Antibody replacements against a bacterial DUF3151 domain-containing protein

The target sequence: MAKDPSDVSAPDQENAGEGVVLADSSVISALSAQGREHFNDVAKDHLNSPLVWALLAEGALLTGSESSDMAAYSYASTGVFLGRQLLEEAGWEPGDTLLWQHLPNQGLIRAMRARAQAARRLGAEEESTQLWADLEELCPDLPQ

The starting antibody Fv, with VH and VL each numbered sequentially: VH: EVQLQQSGAELVKAGASVKLSCPASGLTSTNPYMHWVKQRPEQGLEWIGRINMESGDTKFDPKFQGKATITADTSSNTAYLQLSSLTSEDTAVYYCARKARNVFAYWGQGTTLTVSS VL: DIQMTQSSSSFSVSLGDRVTITCKATEDIYKQLAWYQQKPGSAPRLLISGASTLQTGVPSRFSGSGSGKDYTLSITSLQTEDVATYYCQQALMNPSTFGGGTKLEIK

In silico complex, binder last:
Amino acid sequence: MAKDPSDVSAPDQENAGEGVVLADSSVISALSAQGREHFNDVAKDHLNSPLVWALLAEGALLTGSESSDMAAYSYASTGVFLGRQLLEEAGWEPGDTLLWQHLPNQGLIRAMRARAQAARRLGAEEESTQLWADLEELCPDLPQ
Amino acid sequence: EVQLQQSGAELVKAGASVKLSCPASGLTSTNPYMHWVKQRPEQGLEWIGRINMESGDTKFDPKFQGKATITADTSSNTAYLQLSSLTSEDTAVYYCARKARNVFAYWGQGTTLTVSS
Amino acid sequence: DIQMTQSSSSFSVSLGDRVTITCKATEDIYKQLAWYQQKPGSAPRLLISGASTLQTGVPSRFSGSGSGKDYTLSITSLQTEDVATYYCQQALMNPSTFGGGTKLEIK
């Protein structure tokens, strides 16, 4: 049985600090300092960042061709791989949440979403469905 | 409900080994982790390590590698902490604990280990 | 590793006092901080998570606050049952690390 007896008393709002926060903040600072037009330069210095790969995947999804959907899947899969390593480093255990409101978490969350989207376009329906289920459990405050 | 019922106090000679147990109820396949924490009066609380009780995978604070071994028996839902080559530095209370939302929400009552020379 | 420091190891206090215990992290922990109460012979008890969320069954005289690197636990009318040692813990990342503890003693 479950979780912390306090689960029913833990609010979702002011206690937004109840989740895990990933170590993916340096790329956010770099993008803010240099601007989006310098993304390629920032990305080269942050190849281990899930957010870098999530952004590449999202861009490829906007293109919408078969080849760009394959690229999106590959980029997103790289972001997911790196983000799961950061989860382990952060002490994440099954049942813990990864809240969207913490900007450093958005890299892994967006990579998972992009991978689910790419997988569906490519016909991998079971993978896509599982990724969405995992994401909903992991990130309960994900925007619609 | 989660209950962690630790084994009783131990008095052990220096150089020997000891195995402490933490039978648990309420753990599920959704979070199979069990943690061990050491407490000496002057050192406060120190995380030793954790085990995934289903897979057996462990992780340790580097200072306890070589000193501590954590194992589990899934059939009895019990975690074990084994300490080897005991010295006076190992005299402490040892807790098993379970996290919820990255804090230790559930604690065993502790097992006092006294290492005699 | 993120180190946690509680600057006072003990306080001498009187019943009815307002008591404030501080905890400082070596880097921003984004309010990922817990407070535990431990009485002699007992395991630690979680009082507060997320820097300010009281756990069920914790008296309302306890409160937590803080952000960034600096956090506090307050007791606003000390009772005899509050005489204990209080630990903070960062809940941001592995390894989980604790402050050294602050013991309350009655004058």
């Amino acid at each position: 049985m479950a979780k912390d007896p306090s689960d029913v008393s833990a609010p979702d709002q002011e206690n937004a600090g109840e989740g895990v926060v990933l170590a993916d903040s340096s790329v956010i600072s770099a993008l803010s300092a240099q601007g989006r037009e310098h993304f390629n330069d920032v990305a080269k210095d942050h190849l281990n960042s899930p957010l870098v790969w999530a952004l590449l995947a999202e861009g490829a999804l906007l293109t919408g061709s078969e080849s760009s959907d394959m690229a999106a899947y590959s980029y997103a899969s790289t972001g997911v791989f790196l983000g799961r390593q950061l989860l382990e480093e952060a002490g994440w255990e099954p049942g813990d949440t990864l809240l969207w409101q913490h900007l450093p978490n958005q890299g892994l969350i967006r990579a998972m979403r992009a991978r689910a989207q790419a997988a569906r376009r490519l016909g991998a329906e079971e993978e896509s469905t599982q990724l969405w289920a995992d994401l909903e459990e992991l990130c309960p405050d994900l925007p619609q | 409900e989660v209950q962690l019922q630790q084994s009783g106090a131990e008095l052990v000679k220096a150089g020997a080994s000891v195995k402490l147990s933490c039978p648990a109820s309420g753990l599920t396949s959704t979070n199979p982790y069990m943690h061990w924490v050491k407490q000496r009066p002057e050192q406060g609380l120190e995380w030793i390590g954790r085990i995934n009780m289903e897979s057996g995978d462990t992780k340790f604070d580097p200072k306890f590698q070589g000193k501590a071994t954590i194992t589990a028996d899934t059939s009895s839902n019990t975690a074990y902490l084994q300490l080897s080559s005991l010295t006076s530095e190992d005299t402490a209370v040892y807790y098993c604990a379970r996290k919820a939302r990255n804090v230790f929400a559930y604690w065993g009552q502790g097992t006092t280990l006294t290492v005699s020379s | 590793d993120i180190q946690m420091t509680q600057s006072s190891s003990s306080f001498s206090v009187s019943l009815g006092d307002r008591v404030t215990i501080t905890c400082k992290a070596t880097e921003d922990i984004y309010k990922q901080l817990a407070w535990y109460q431990q009485k002699p012979g007992s395991a630690p008890r979680l009082l507060i998570s997320g820097a300010s969320t009281l756990q069920t069954g914790v008296p309302s005289r306890f409160s937590g606050s803080g952000s960034g690197k600096d956090y506090t636990l307050s007791i606003t009318s000390l009772q005899t049952e509050d005489v204990a040692t209080y630990y903070c813990q960062q809940a941001l990342m592995n390894p989980s690390t604790f402050g050294g503890g602050t013991k309350l003693e009655i004058k």

All structures here are modeled, and every effect on binding is an estimate that no experiment has tested.

The starting design is our first incumbent. Take N to G at VH position 31, where asparagine rests against target E93, with A to K at VH position 105, which has no lasting contact. Where should this design rank in predicted binding?

Result: Far below the incumbent. No reliable pose emerges, so we cannot tell whether the lost side chain or the added lysine is responsible.

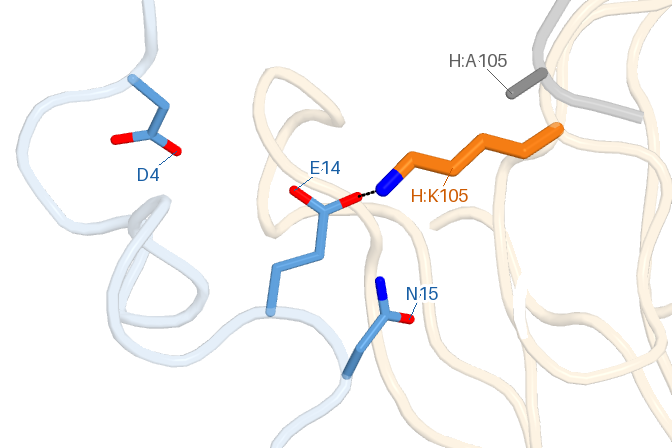
VH A to K at position 105 with target D4, E14 and N15; close-ups show the old side chain gray, the new one orange and target residues blue. Dashes in these pictures mark polar contacts in a single prediction; only those that persist from model to model count as bonds in the text.

Try R to Q at VH position 101 and M to K at VL position 93. The arginine lies against target E18 and hydrogen-bonds through its backbone to D96; the methionine grazes target A23, E89 and A90. Is this design predicted to outperform the incumbent?

Result: Yes, by a wide margin, and it becomes the incumbent. VH Q101 keeps the backbone bond, nestles against target G17, G19 and D96, and hydrogen-bonds to T97 and its backbone. VL K93 only brushes target E89 and A90. The pose moves, giving up VH R50's salt bridge to target E93 and VL S49's bond to target E18. A shorter amide that both donates and accepts hydrogen bonds plausibly fits these loops better, though neither replacement is isolated.

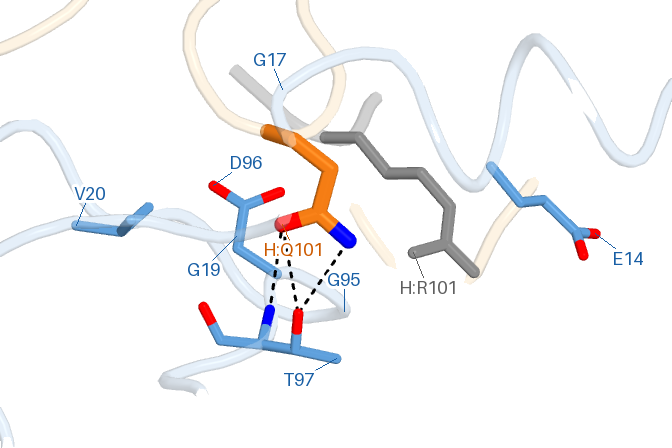
VH R to Q at position 101 with target G17, G19, D96 and T97.

VL Q32 sits against target V21, and VL T53 hydrogen-bonds to target E18. Is predicted binding gained or reduced with Q to R at position 32 and T to Y at position 53?

Result: Neither; it is about unchanged. In a shifted pose, the arginine bonds to the backbone of target G17, E18 and G19, and the tyrosine meets G17. The threonine's bond disappears, as does VL L92's packing on target V21, so gains and losses may cancel.

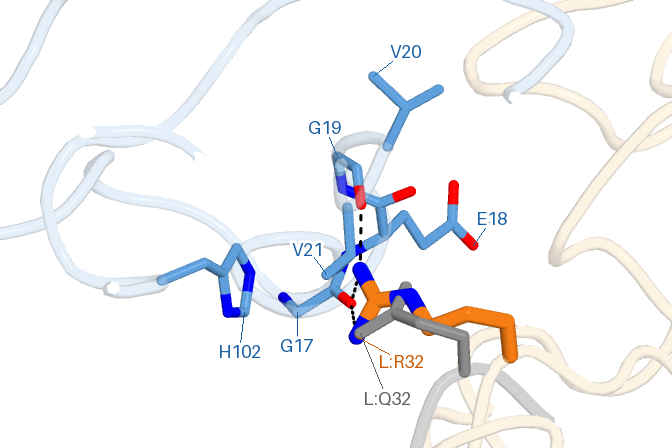
VL Q to R at position 32 with target G17 through V21.

VH N102, in CDR-H3, hydrogen-bonds to the backbone of target A90. How should N to T at position 102 rank in modeled binding?

Result: Above the incumbent, which it replaces. Threonine trades that bond for packing against target V20, and its methyl group probably suits the nonpolar valine. Backbone bonds also appear, from VH Q101 and VL Q32 to target G19 and from VL Q55 to target A16.

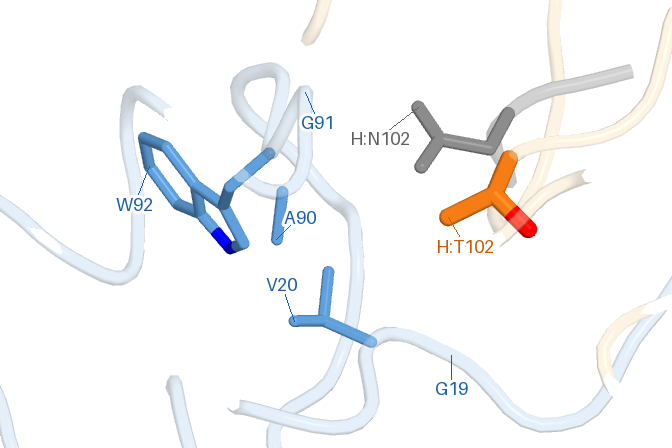
VH N to T at position 102 with target G19, V20, A90 and G91.

VH Q101 now touches target G17, G19, D96 and T97. Would Q to G at position 101 beat the incumbent in predicted binding?

Result: No; it falls far short, with no dependable pose. Glycine removes the side chain linking two target loops and makes CDR-H3 more flexible, and either could explain the drop.

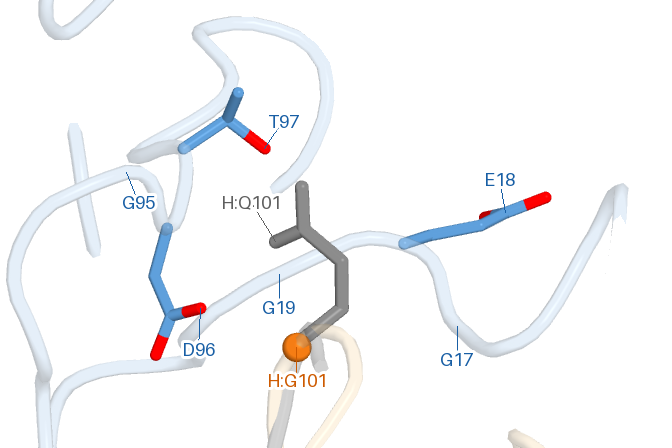
VH Q to G at position 101, overlaid on the earlier pose, with target G17, G19, D96 and T97.

VH T30 just reaches target P94 and G95. Does computed binding rise or fall with T to Y at position 30?

Result: It holds about steady. Tyrosine skims the same residues, while VH A100 picks up target Q13. The ring apparently finds little to grip at this edge.

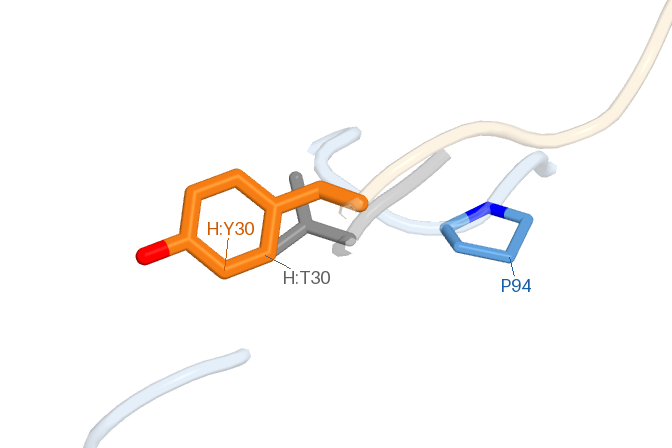
VH T to Y at position 30 with target P94.

VH K99 lies against target E93, and VL K93 brushes target E89 and A90. Where does predicted binding land with K to L at VH position 99 and K to Y at VL position 93?

Result: Far below the incumbent, without a trustworthy pose. Both replacements remove a positive charge beside a glutamate, which may be costly on this acidic surface, but their effects cannot be separated.

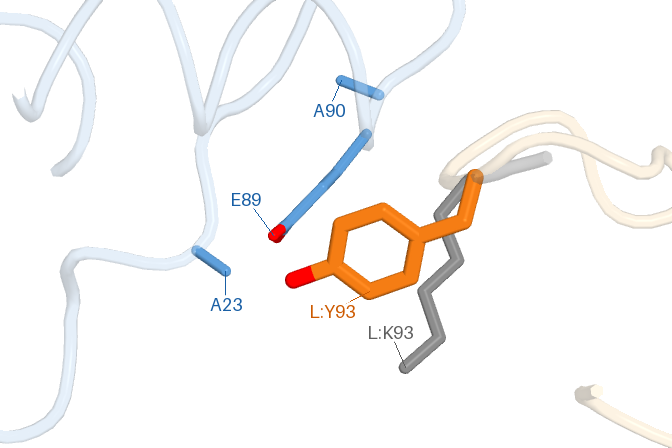
VL K to Y at position 93, overlaid on the earlier pose, with target A23, E89 and A90.

Consider A to F at VH position 100, which grazes target A16 and D96, with Y to S at VL position 30, which hydrogen-bonds to target S25. Is the pair expected to outperform the incumbent?

Result: No; the two are on par. Phenylalanine settles against target A16, serine has no lasting contact, and VH Q101 loses its bond to target G19. New packing might offset the lost bonds, or none may matter much.

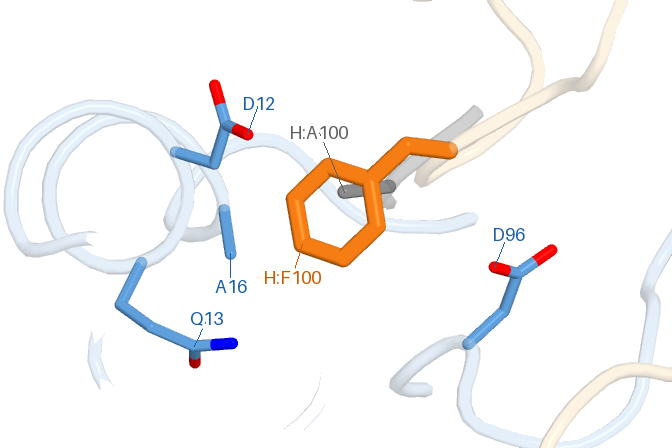
VH A to F at position 100 with target D12, Q13, A16 and D96.

VL T56, in CDR-L2, makes faint contact with target N15. Is modeled binding gained or reduced with T to Y at position 56?

Result: Neither. Tyrosine finds no steady partner, suggesting that this position lies outside the working interface.

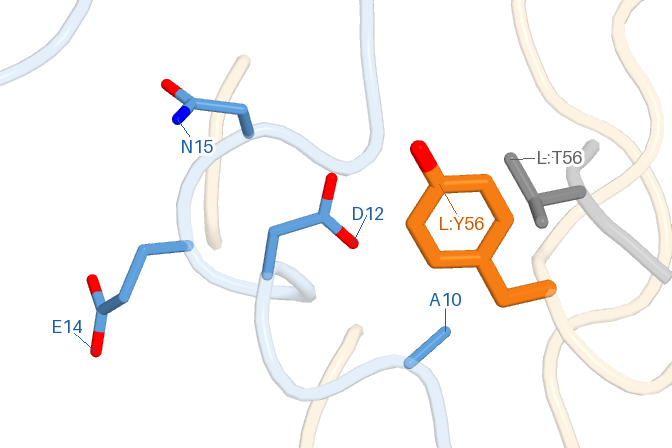
VL T to Y at position 56 with target D12, E14 and N15.

VL N94 shares a backbone-to-backbone hydrogen bond with target E89. How should N to A at position 94 rank in predicted binding?

Result: Level with the incumbent. Alanine keeps the bond, which needs no side-chain atoms, and that probably explains the tolerance. VL Q32 loses its bond to target G19 at no evident cost.

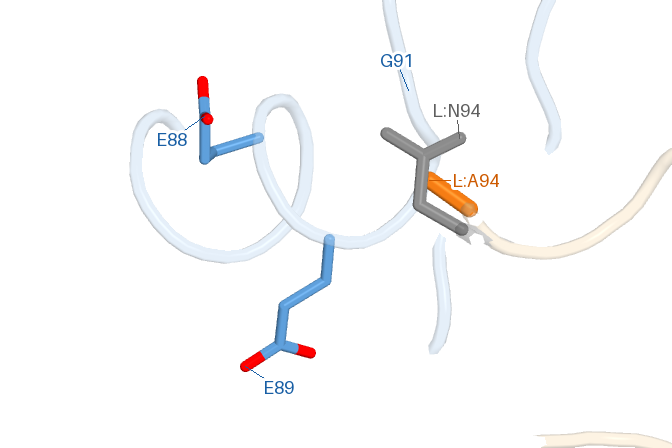
VL N to A at position 94 with target E88, E89 and G91.

VH Y33 presses against target E93 and P94, while VH Y106 skims target D12. Do Y to G at position 33 and Y to V at position 106 improve on the incumbent's predicted binding?

Result: No; performance is comparable. Glycine scarcely reaches target E93, which also loses VH N31 and K99, and VH Q101's bond to target G19 goes. However, VH V106 and V2 engage target Q13, and VH V103 meets target G17. Contacts gained on one loop may compensate for losses on the other.

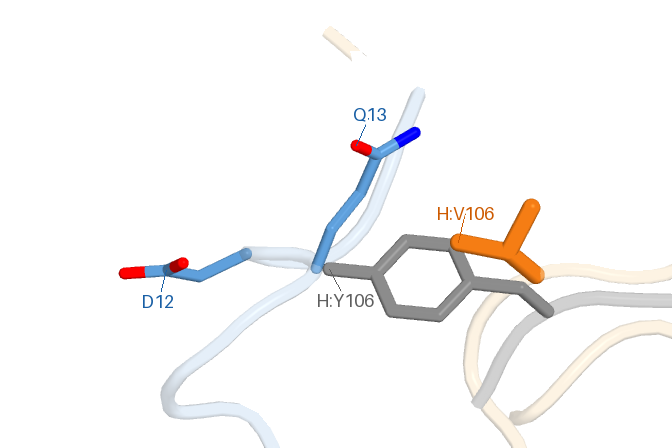
VH Y to V at position 106 with target D12 and Q13.

VH T102 rests on target V20. Is predicted binding gained or reduced with T to S at position 102?

Result: Reduced. Serine only grazes target V20 and D96, the pose moves, and VH Q101's bond to target G19 is lost. Serine keeps the hydroxyl but, like the earlier asparagine, lacks a methyl group, which points to threonine's nonpolar branch as the useful feature.

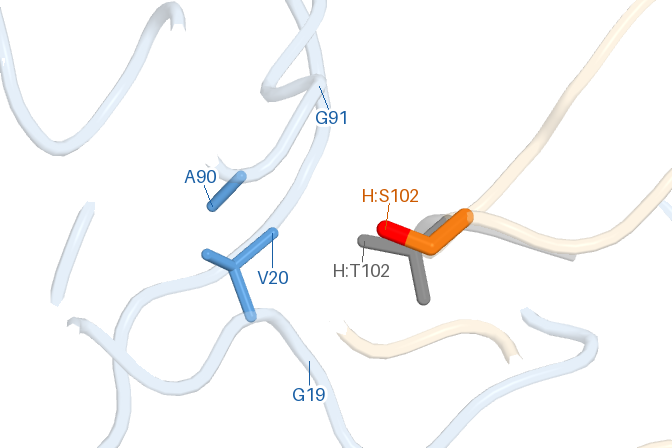
VH T to S at position 102 with target G19, V20, A90 and G91.

Take L to Y at VL position 54, which has no steady contact, with N to Q at VL position 94, whose backbone bonds to target E89. Where should this design rank in computed binding?

Result: Alongside the incumbent. Tyrosine remains unengaged. In a shifted pose, glutamine keeps the bond, adds one to the backbone of target E88 and touches G91. These extra contacts bring no evident benefit, consistent with the backbone mattering most here.

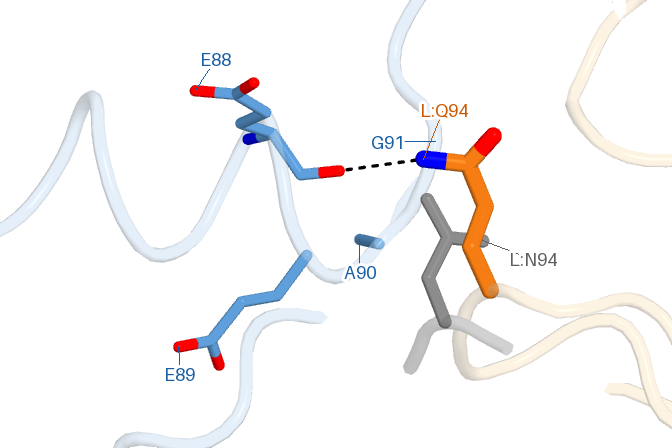
VL N to Q at position 94 with target E88 through G91.

VL L92, in CDR-L3, now only brushes target V21 and A90. Is L to Y at position 92 predicted to outperform the incumbent?

Result: Yes, and it becomes the incumbent. Tyrosine lies against target V21 and A23, and VL Y30 gains packing with target S25. The broad ring probably covers a small nonpolar patch that leucine hardly reaches.

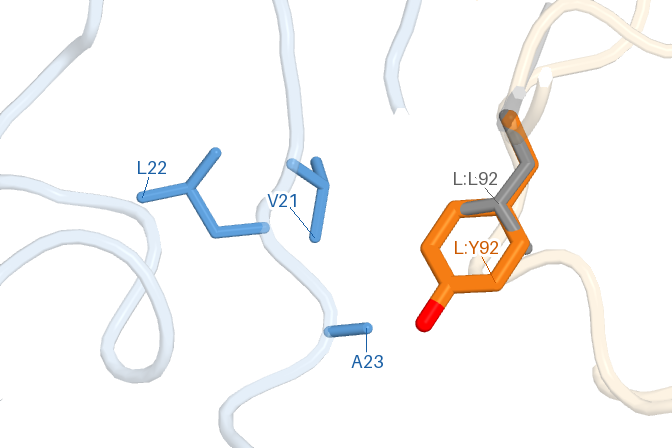
VL L to Y at position 92 with target V21, L22 and A23.

VH A100 lightly touches target Q13, A16, G17 and D96. Does expected binding rise or fall with A to F at position 100, this time alone?

Result: It stays about the same. The ring rests against target Q13 and A16, so there is room for it, but the contacts do not explain why it brings no gain.

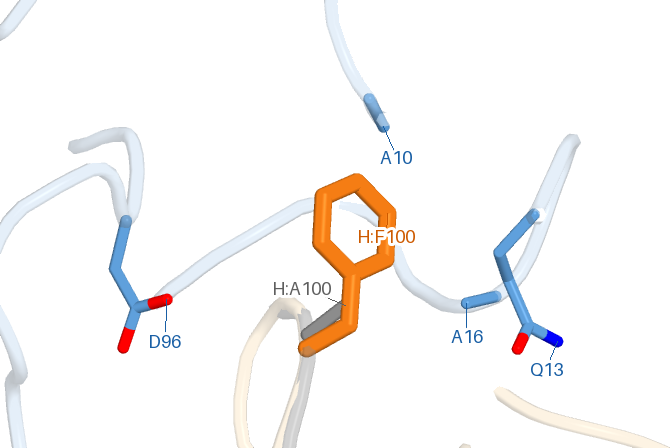
VH A to F at position 100 with target A10, Q13, A16 and D96.

VH Y33 still sits against target E93 and P94. How should Y to F at position 33 rank in predicted binding?

Result: Even with the incumbent. Phenylalanine preserves both contacts, so the tyrosine hydroxyl appears dispensable.

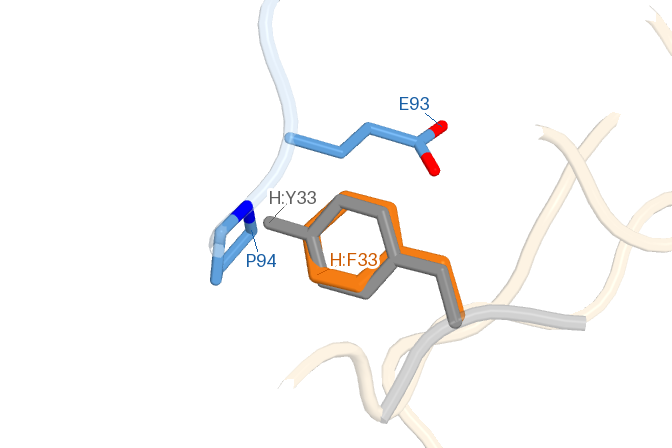
VH Y to F at position 33 with target E93 and P94.

The best design overall carries R to Q at VH position 101, N to T at VH position 102, L to Y at VL position 92 and M to K at VL position 93. Its interface is confidently modeled, and its predicted binding far exceeds that of the start.

Its sequence: VH: EVQLQQSGAELVKAGASVKLSCPASGLTSTNPYMHWVKQRPEQGLEWIGRINMESGDTKFDPKFQGKATITADTSSNTAYLQLSSLTSEDTAVYYCARKAQTVFAYWGQGTTLTVSS VL: DIQMTQSSSSFSVSLGDRVTITCKATEDIYKQLAWYQQKPGSAPRLLISGASTLQTGVPSRFSGSGSGKDYTLSITSLQTEDVATYYCQQAYKNPSTFGGGTKLEIK

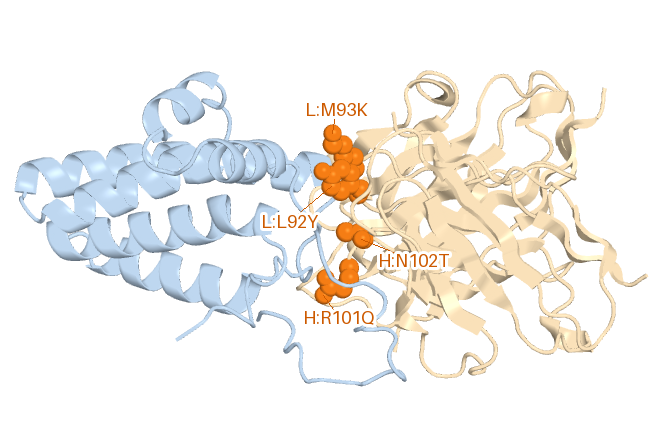
The final complex, with the target pale blue, the binder pale orange and side chains that differ from the start as orange spheres.

What does this target want? The predictions favor a binder that spans target A16 to A23 and E88 to T97. They favor glutamine at VH position 101, hydrogen-bonding to both stretches, threonine at VH position 102 against target V20, and tyrosine at VL position 92 over target V21 and A23. Around these, VH N31, H35 and K99 meet target E93, VH K59 forms a salt bridge with target E88, and VL Q32 and Q55 bond to the backbone of target G19 and A16. VL position 94 holds target E89 through its backbone and tolerates alanine or glutamine.

The predictions argue against glycine at VH position 101 and serine at VH position 102. They also warn against combining VH G31 with VH K105, or VH L99 with VL Y93, without showing which partner is costly. Added aromatic bulk at VH positions 30 and 100 or VL position 56 brings no predicted benefit; it helps at VL position 92, where the ring meets nonpolar target side chains.